# A minibinder against a predicted transcriptional regulator

The starting design was a helical minibinder of 78 residues that laid its second helix against the target, a predicted transcriptional regulator.

Starting design: NEELESMYETAKEMVENPEKYPAKDTIAYMLGELTVAGFDVEAFEYIAAMLDSGEPPTKEQLEAALKVLEAAIERYEQ

Target sequence: MNADNDGSTNSEYASVELAVEVFSMLADATRVRIILALRSNELSVSHLSDIVGKSPASVSQHLAKLRLARIVHTRQDGTKIFYRLANEHASQLVSEAIFQAEHSLSSEPAHHRTSRIEPTDPN

Here is the predicted structure of the unmutated complex.
């Protein structure tokens, strides 16, 4: 009763909705910059504010959204709050999106991608 | 819930010892969390602006922020 009722069906839809939430978090330049900055470091709001060039108030709102989406965690040390990535997945998604964007800018249009590799006739 | 209670205890400590805690990062954290949770954060925005200019908040300003946290905790304990 419990497993089925808590639901294989609800679980699948919830996973899709959670994935959409992750993508919505990544669809913001400031949040992408925050994620990149956190790849190797725990950082405070003040430090992230300096890195991304936004006010602490703006950065803290982005960080709260990332925390609720389980992309970052907090650690309190005295009067300091430090943020870290919860795991590698958000940064990996960001990296892949950057690679995709860079390769799209450097790629030839699709109608050109095979023109050189098939010299059917030297005539 | 545990996050709100931790913020409340930190805010109480700042009220008791306002000069001891130049709490810029802490106020920014609370502001962001309460904003996303849908609470009125005007008290926190004012404090954050003062801290950005290098001025410490008054005890009265910190007490106003504490009341916002009290209200937030009561909402989640319903």
């Amino acid at each position: 009763m419990n497993a089925d009722n808590d639901g294989s069906t609800n679980s699948e839809y919830a996973s899709v909705e959670l994935a959409v939430e992750v993508f919505s978090m990544l669809a913001d330049a400031t949040r992408v910059r925050i994620i990149l900055a956190l790849r190797s470091n725990e950082l405070s709001v003040s430090h992230l504010s300096d890195i991304v060039g936004k006010s602490p108030a703006s950065v803290s709102q982005h960080l709260a959204k990332l925390r609720l989406a389980r992309i970052v965690h907090t650690r309190q040390d005295g009067t300091k709050i430090f943020y870290r990535l919860a795991n590698e997945h958000a940064s990996q998604l960001v990296s892949e999106a950057i690679f995709q964007a860079e390769h799209s800018l450097s790629s030839e249009p699709a109608h050109h991608r095979t023109s050189r590799i098939e010299p059917t006739d030297p005539n | 819930n545990e996050e709100l209670e931790s913020m409340y205890e930190t805010a109480k400590e700042m009220v008791e010892n306002p000069e001891k805690y130049p709490a810029k990062d802490t106020i920014a954290y609370m502001l962001g969390e309460l904003t996303v949770a849908g609470f009125d954060v005007e008290a926190f925005e004012y404090i954050a602006a003062m801290l950005d200019s290098g001025e410490p908040p008054t005890k009265e300003q910190l007490e106003a922020a504490l009341k916002v946290l009290e209200a937030a905790i009561e909402r989640y304990e319903q």

Early in that helix, binder Asp25 and Thr26 made polar contacts with target Ser46, Thr79 and Lys80. Further along, binder Ala28, Tyr29, Leu31 and Val36 supplied hydrophobic packing, and Glu33 paired with target Arg67. All structures and effects here were computed rather than measured, by comparing predicted interfaces. Each mutant was built on the current lead, the best design so far, and judged against it.

## Tyr29 to Phe and Glu33 to Lys

Binder Tyr29 rested on target Ile81, while Glu33 touched target Ala64 and formed a salt bridge with Arg67. The two mutations together: a far worse predicted binder. No reliable bound arrangement emerged. Lysine beside arginine may have been repelled, but the lost tyrosine hydroxyl could also have mattered.

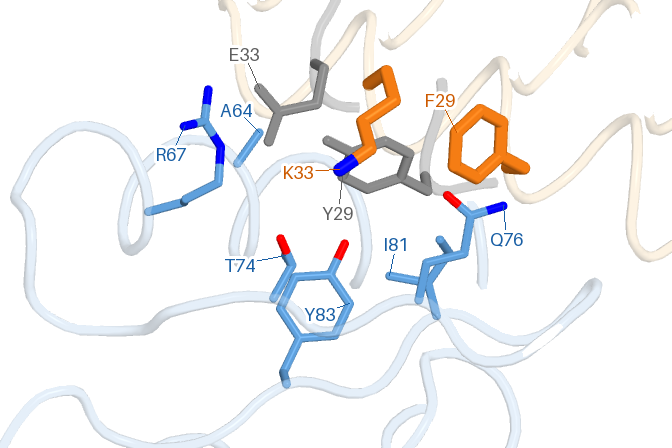
Tyr29 to Phe and Glu33 to Lys are overlaid on the earlier pose, with old side chains gray, new ones orange, and target residues including Arg67 and Ile81 blue. Dashes in these pictures mark polar contacts in a single prediction; the discussion ignores those that don't recur across predictions.

## Thr26 to Ser and Tyr29 to Met

Binder Thr26 hydrogen-bonded to the backbone of target Thr79, and Tyr29 lay against target Ile81. In the model, these mutations rendered the binder less sticky toward the target. Serine lost the bond, although methionine reached target Thr74 and Ile81. Either the missing bond or the missing ring could have been responsible.

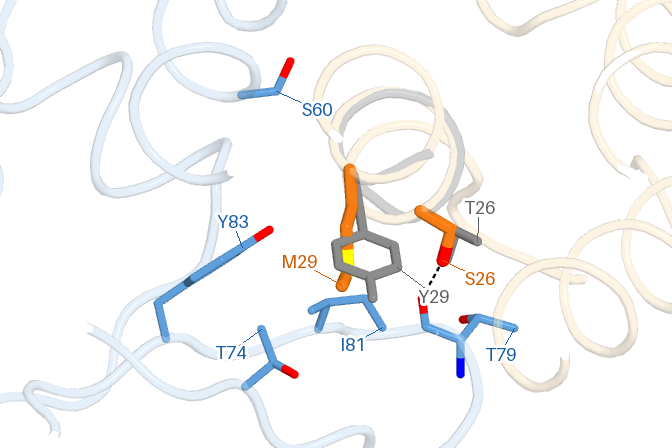
Thr26 to Ser and Tyr29 to Met are shown with target Thr74, Thr79 and Ile81.

## Thr35 to Ser

Binder Thr35 leaned on target Gln61. The predicted outcome of removing its methyl group was no real change in binding. Serine kept the contact, suggesting that the methyl added little. Elsewhere, binder Met7 and Met14 gained contacts and Thr26 lost its hydrogen bond. The starting design remained the current lead.

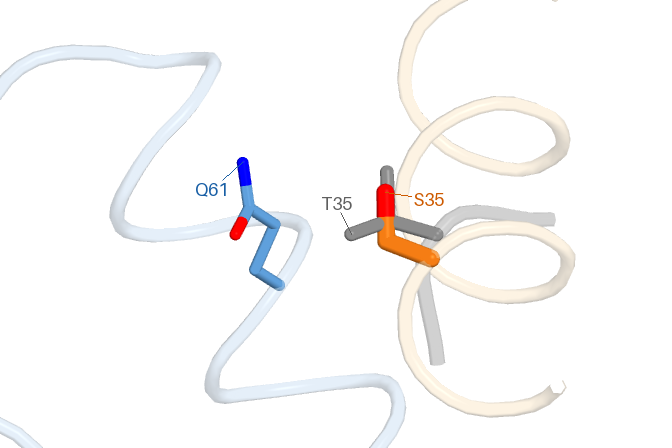
Thr35 to Ser is shown beside target Gln61.

## Asp25 to Gln and Glu33 to Tyr

Binder Asp25 bonded to target Ser46 and paired with Lys80, while Glu33 paired with target Arg67. Both acids replaced: a much worse binder by prediction. The mutant could not be placed with confidence, perhaps because two charge pairs disappeared at once.

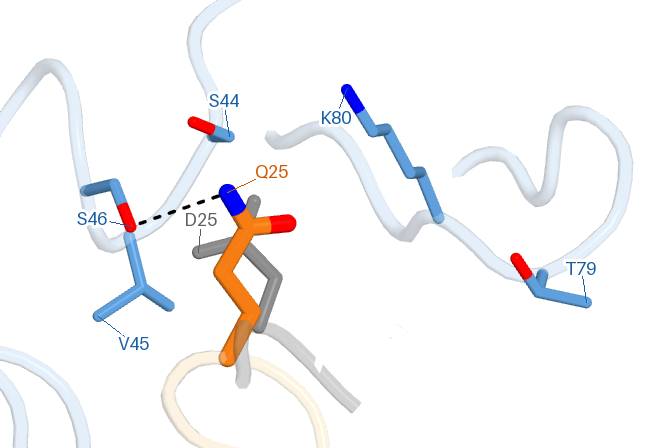
Asp25 to Gln is shown near target Ser46 and Lys80.

## Gly32 to Pro

Binder Gly32 only grazed target Ser60, Gln61 and Ala64. Proline was predicted to make the binder far less sticky, and no dependable complex resulted. Proline lacks the backbone hydrogen that a helix uses, and its ring takes up room, so it probably distorted the helix or crowded the interface.

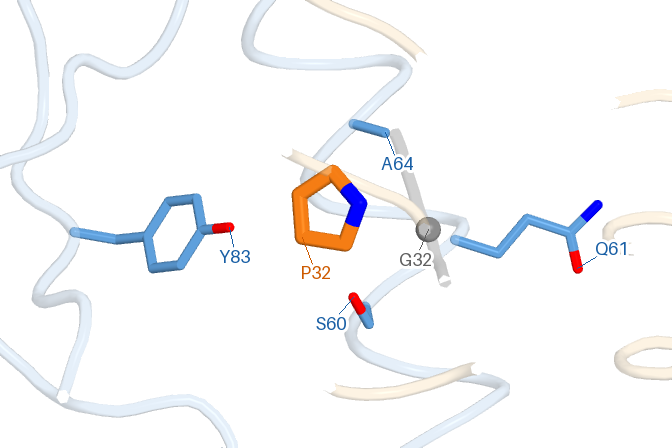
Gly32 to Pro is shown with target Ser60, Gln61 and Ala64.

## Ala28 to Leu

Binder Ala28 touched target Val45, and its backbone bonded to target Ser60. The computed outcome was a large gain in binding, and this mutant became the current lead.

Leucine kept both contacts and also reached target Pro56, probably covering hydrophobic surface that alanine was too short to reach. Nearby, binder Ala23 settled against target Thr79, Asp25 traded its bonds to target Ser46 for one to the Ile81 backbone, and binder Thr26 lost its hydrogen bond.

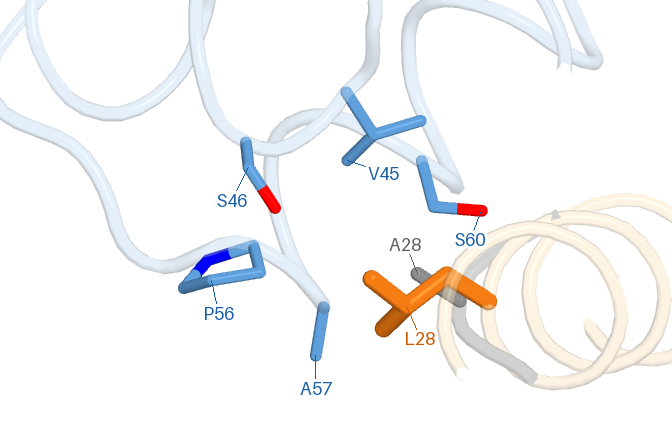
Ala28 to Leu is shown among target Val45, Pro56 and Ser60.

## Asp25 to Gln and Glu33 to Pro

Binder Asp25 now engaged target Lys80 and Ile81, and Glu33 still met target Ala64 and Arg67. This pair of mutations: a far worse modelled binder, with no trustworthy placement. Neither new residue could form a salt bridge, and proline may also have disrupted the helix.

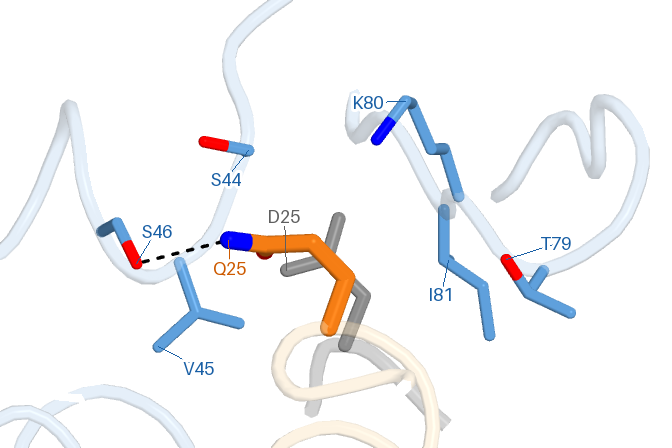
Asp25 to Gln is shown with target Ser46, Lys80 and Ile81.

## Lys24 to Trp and Tyr29 to Asp

Binder Lys24 brushed target Ser46. In the current lead, Tyr29 lay against target Thr74, Ile81 and Arg67, hydrogen-bonding to the last. The mutations left the binder much less sticky in the prediction, and its position was uncertain. Burying a charge where the ring had been was plausibly costly, though the bulky tryptophan may have contributed.

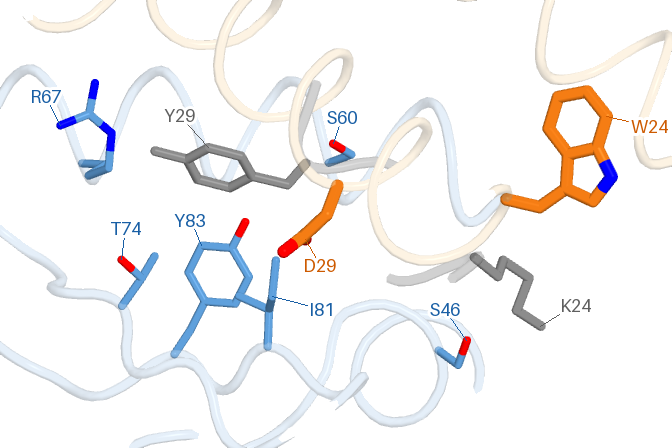
Lys24 to Trp and Tyr29 to Asp are overlaid on the earlier pose, near target Ser46, Arg67, Thr74 and Ile81.

## Ala23 to Ser and Thr35 to Ser

Binder Ala23, in the loop before the second helix, touched target Thr79, and Thr35 touched target Gln61. The expected outcome was a gain in binding, and both serines joined Leu28 in the current lead.

Each serine kept the packing and added a hydrogen bond, Ser23 to the target Thr79 backbone and Ser35 to target Gln61. Binder Lys24 also bonded to target Ser46, and Leu31 reached target Gln61. Small hydroxyl groups seemed to suit these polar partners. Thr35 to Ser alone had been neutral, but in a different background, so neither mutation could take sole credit.

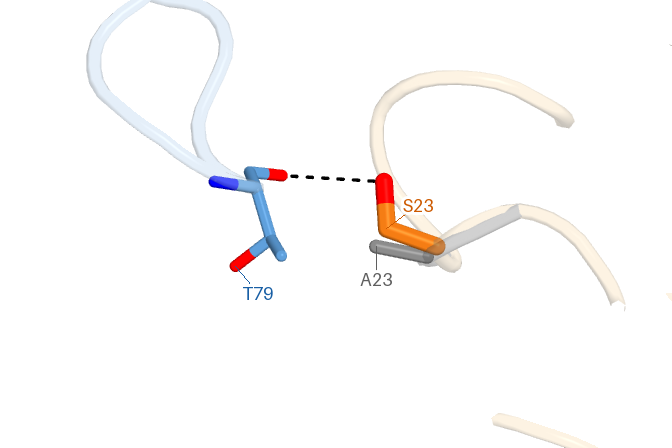
Ala23 to Ser is shown beside target Thr79.

## Ser23 to Asn and Glu33 to Phe

Binder Ser23 bonded to the target Thr79 backbone, and Glu33 paired with target Arg67. The double mutation: no appreciable change in predicted binding, so the current lead stayed. Asparagine kept only the packing, and phenylalanine skimmed target Ala64 and Arg67. The contacts did not explain why losing both polar interactions cost so little.

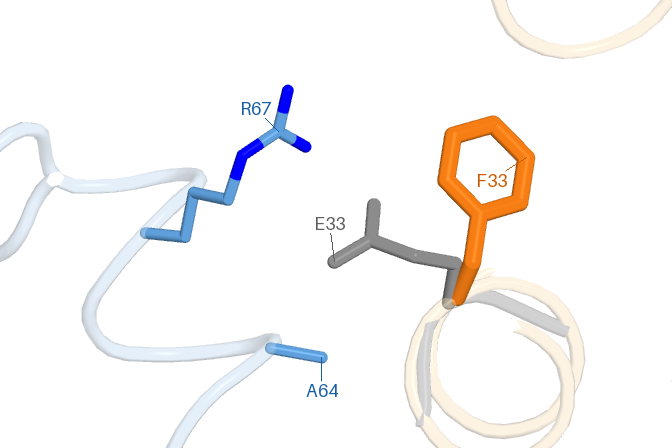
Glu33 to Phe is shown with target Ala64 and Arg67.

## Glu9 to Lys and Glu33 to Asn

Binder Glu9, in the first helix, had no lasting contact with the target, whereas Glu33 held the salt bridge to target Arg67. As modelled, these mutations made the binder far less sticky, and it found no convincing position. Residue 33 was the likelier cause because it faced the target, but this mutant could not separate the two.

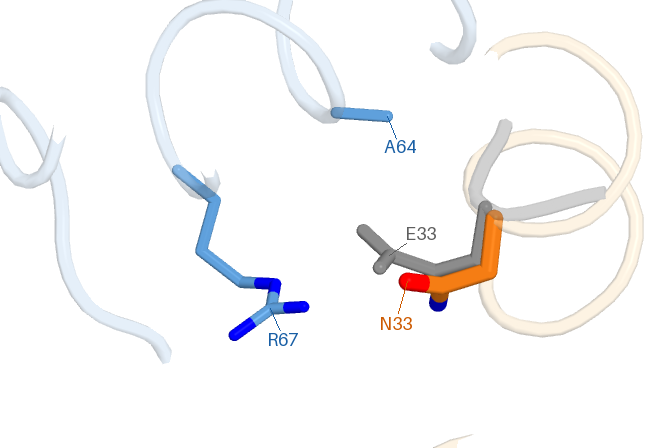
Glu33 to Asn is overlaid on the earlier pose beside target Ala64 and Arg67.

## Tyr29 to Pro and Glu45 to Asp

Binder Tyr29 contacted target Arg67, Thr74 and Ile81, and Glu45, in the third helix, rested on target Ala57. The predicted outcome was a large loss of binding. Proline met target Val45, Ile81 and Tyr83, while aspartate scarcely reached target Gln61. Contacts also shifted around binder residues 23 to 25. Proline may have deformed the helix, although the shorter acid lost packing too.

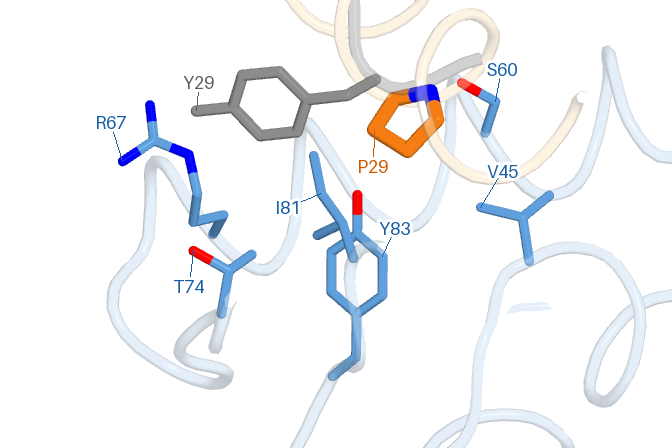
Tyr29 to Pro is shown among target Val45, Arg67, Ile81 and Tyr83.

## Glu33 to Asn

Binder Glu33, the partner of target Arg67, was next changed alone. Asparagine here: a far worse computed binder, without a credible bound arrangement. This mutation was therefore damaging even without Glu9 to Lys. The lost salt bridge was probably only part of the reason, since the phenylalanine mutant had also lacked it. A short polar side chain may have offered neither charge pairing nor useful bulk.

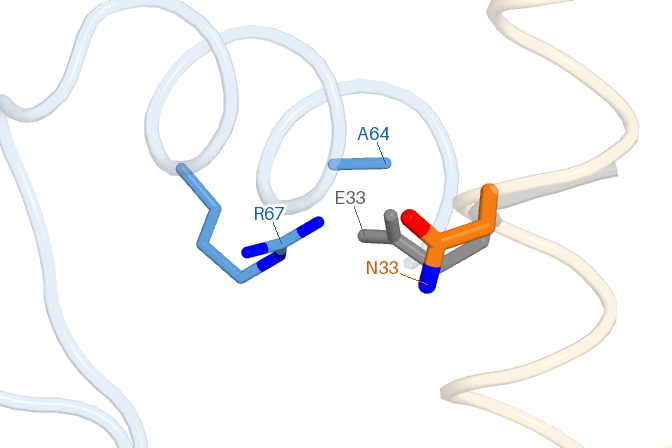
The single mutation Glu33 to Asn is overlaid on the earlier pose with target Ala64 and Arg67.

## Glu45 to Phe

Binder Glu45 sat against target Ala57. Phenylalanine was predicted to render the binder less sticky. The ring still touched that alanine, so the contacts offered no clear explanation.

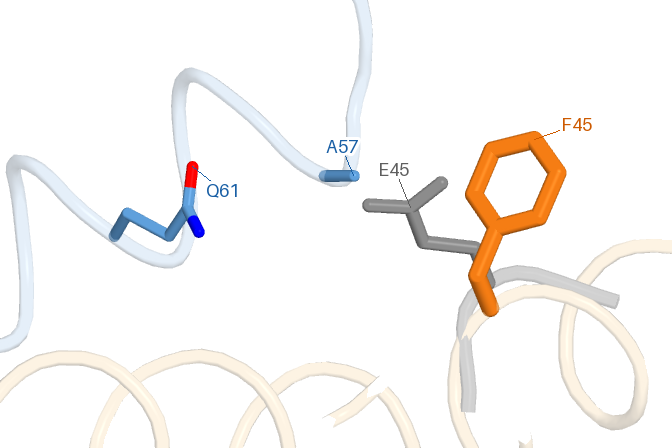
Glu45 to Phe is shown near target Ala57 and Gln61.

## Leu31 to Thr and Val36 to Tyr

Binder Leu31 covered target Ala57 and Gln61, and Val36 met target Ala64 and Lys65. The modelled outcome was a steep loss of binding. Threonine made only glancing contact with target Ala57 and Ser60, while tyrosine lay on target Lys65 and Leu68. Shrinking one side chain and enlarging the other may have spoiled the fit of the helix.

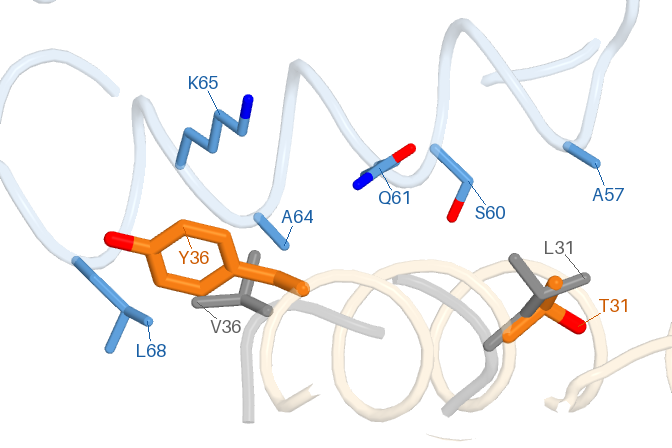
Leu31 to Thr and Val36 to Tyr are shown with target Ala57, Gln61, Lys65 and Leu68.

## Ser35 to Glu

Binder Ser35 touched and hydrogen-bonded to target Gln61. Glutamate in its place: a worse predicted binder. It kept the packing but lost the bond, and binder Lys24 and Leu31 lost their respective contacts with target Ser46 and Gln61. The longer, charged side chain probably fitted less well than serine or threonine.

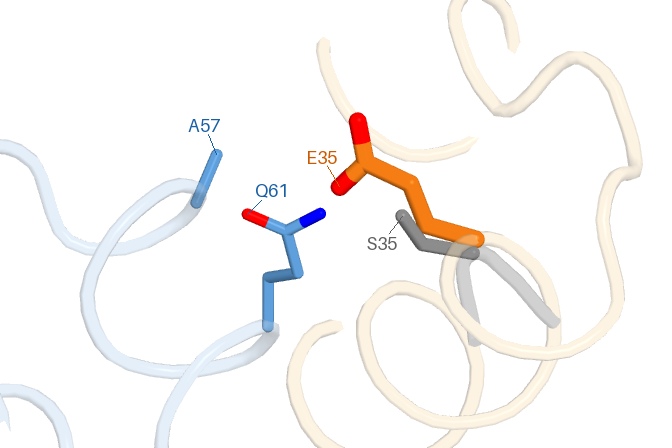
Ser35 to Glu is shown with target Ala57 and Gln61.

## The final design and what the target wants

The best design carried Ala23 to Ser, Ala28 to Leu and Thr35 to Ser. It was predicted to bind far better than the start, through a confidently modelled interface.

Final design: NEELESMYETAKEMVENPEKYPSKDTILYMLGELSVAGFDVEAFEYIAAMLDSGEPPTKEQLEAALKVLEAAIERYEQ

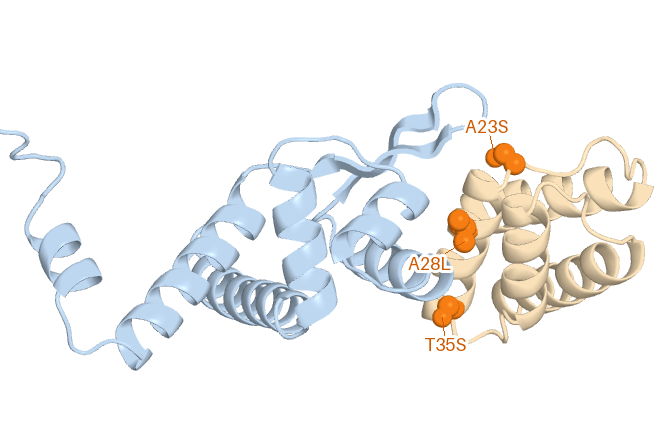
The final complex is shown with the target pale blue, the binder pale orange, and side chains that differ from the start as orange spheres.

The predictions favored an interface carried by the binder's second helix. Its hydrophobic center held Leu28 against target Val45 and Pro56, the clearest single gain, with Tyr29 on target Arg67, Thr74 and Ile81. Binder Leu31 and Val36 extended the packing, and Gly32 sat close to target Ser60.

Around that center, the favored binder residues were polar: serines at 23 and 35 facing target Thr79 and Gln61, Asp25 by target Lys80, and Glu33 by target Arg67. The evidence for binder positions 23, 25, 29, 31 and 36 came only from double mutants, and one mutant with Phe33 tolerated losing the salt bridge.

The predictions argued against proline in the binding helix, asparagine at 33, glutamate at 35 and phenylalanine at 45. Every mutant that gave up binder Asp25 or Tyr29 also fared worse.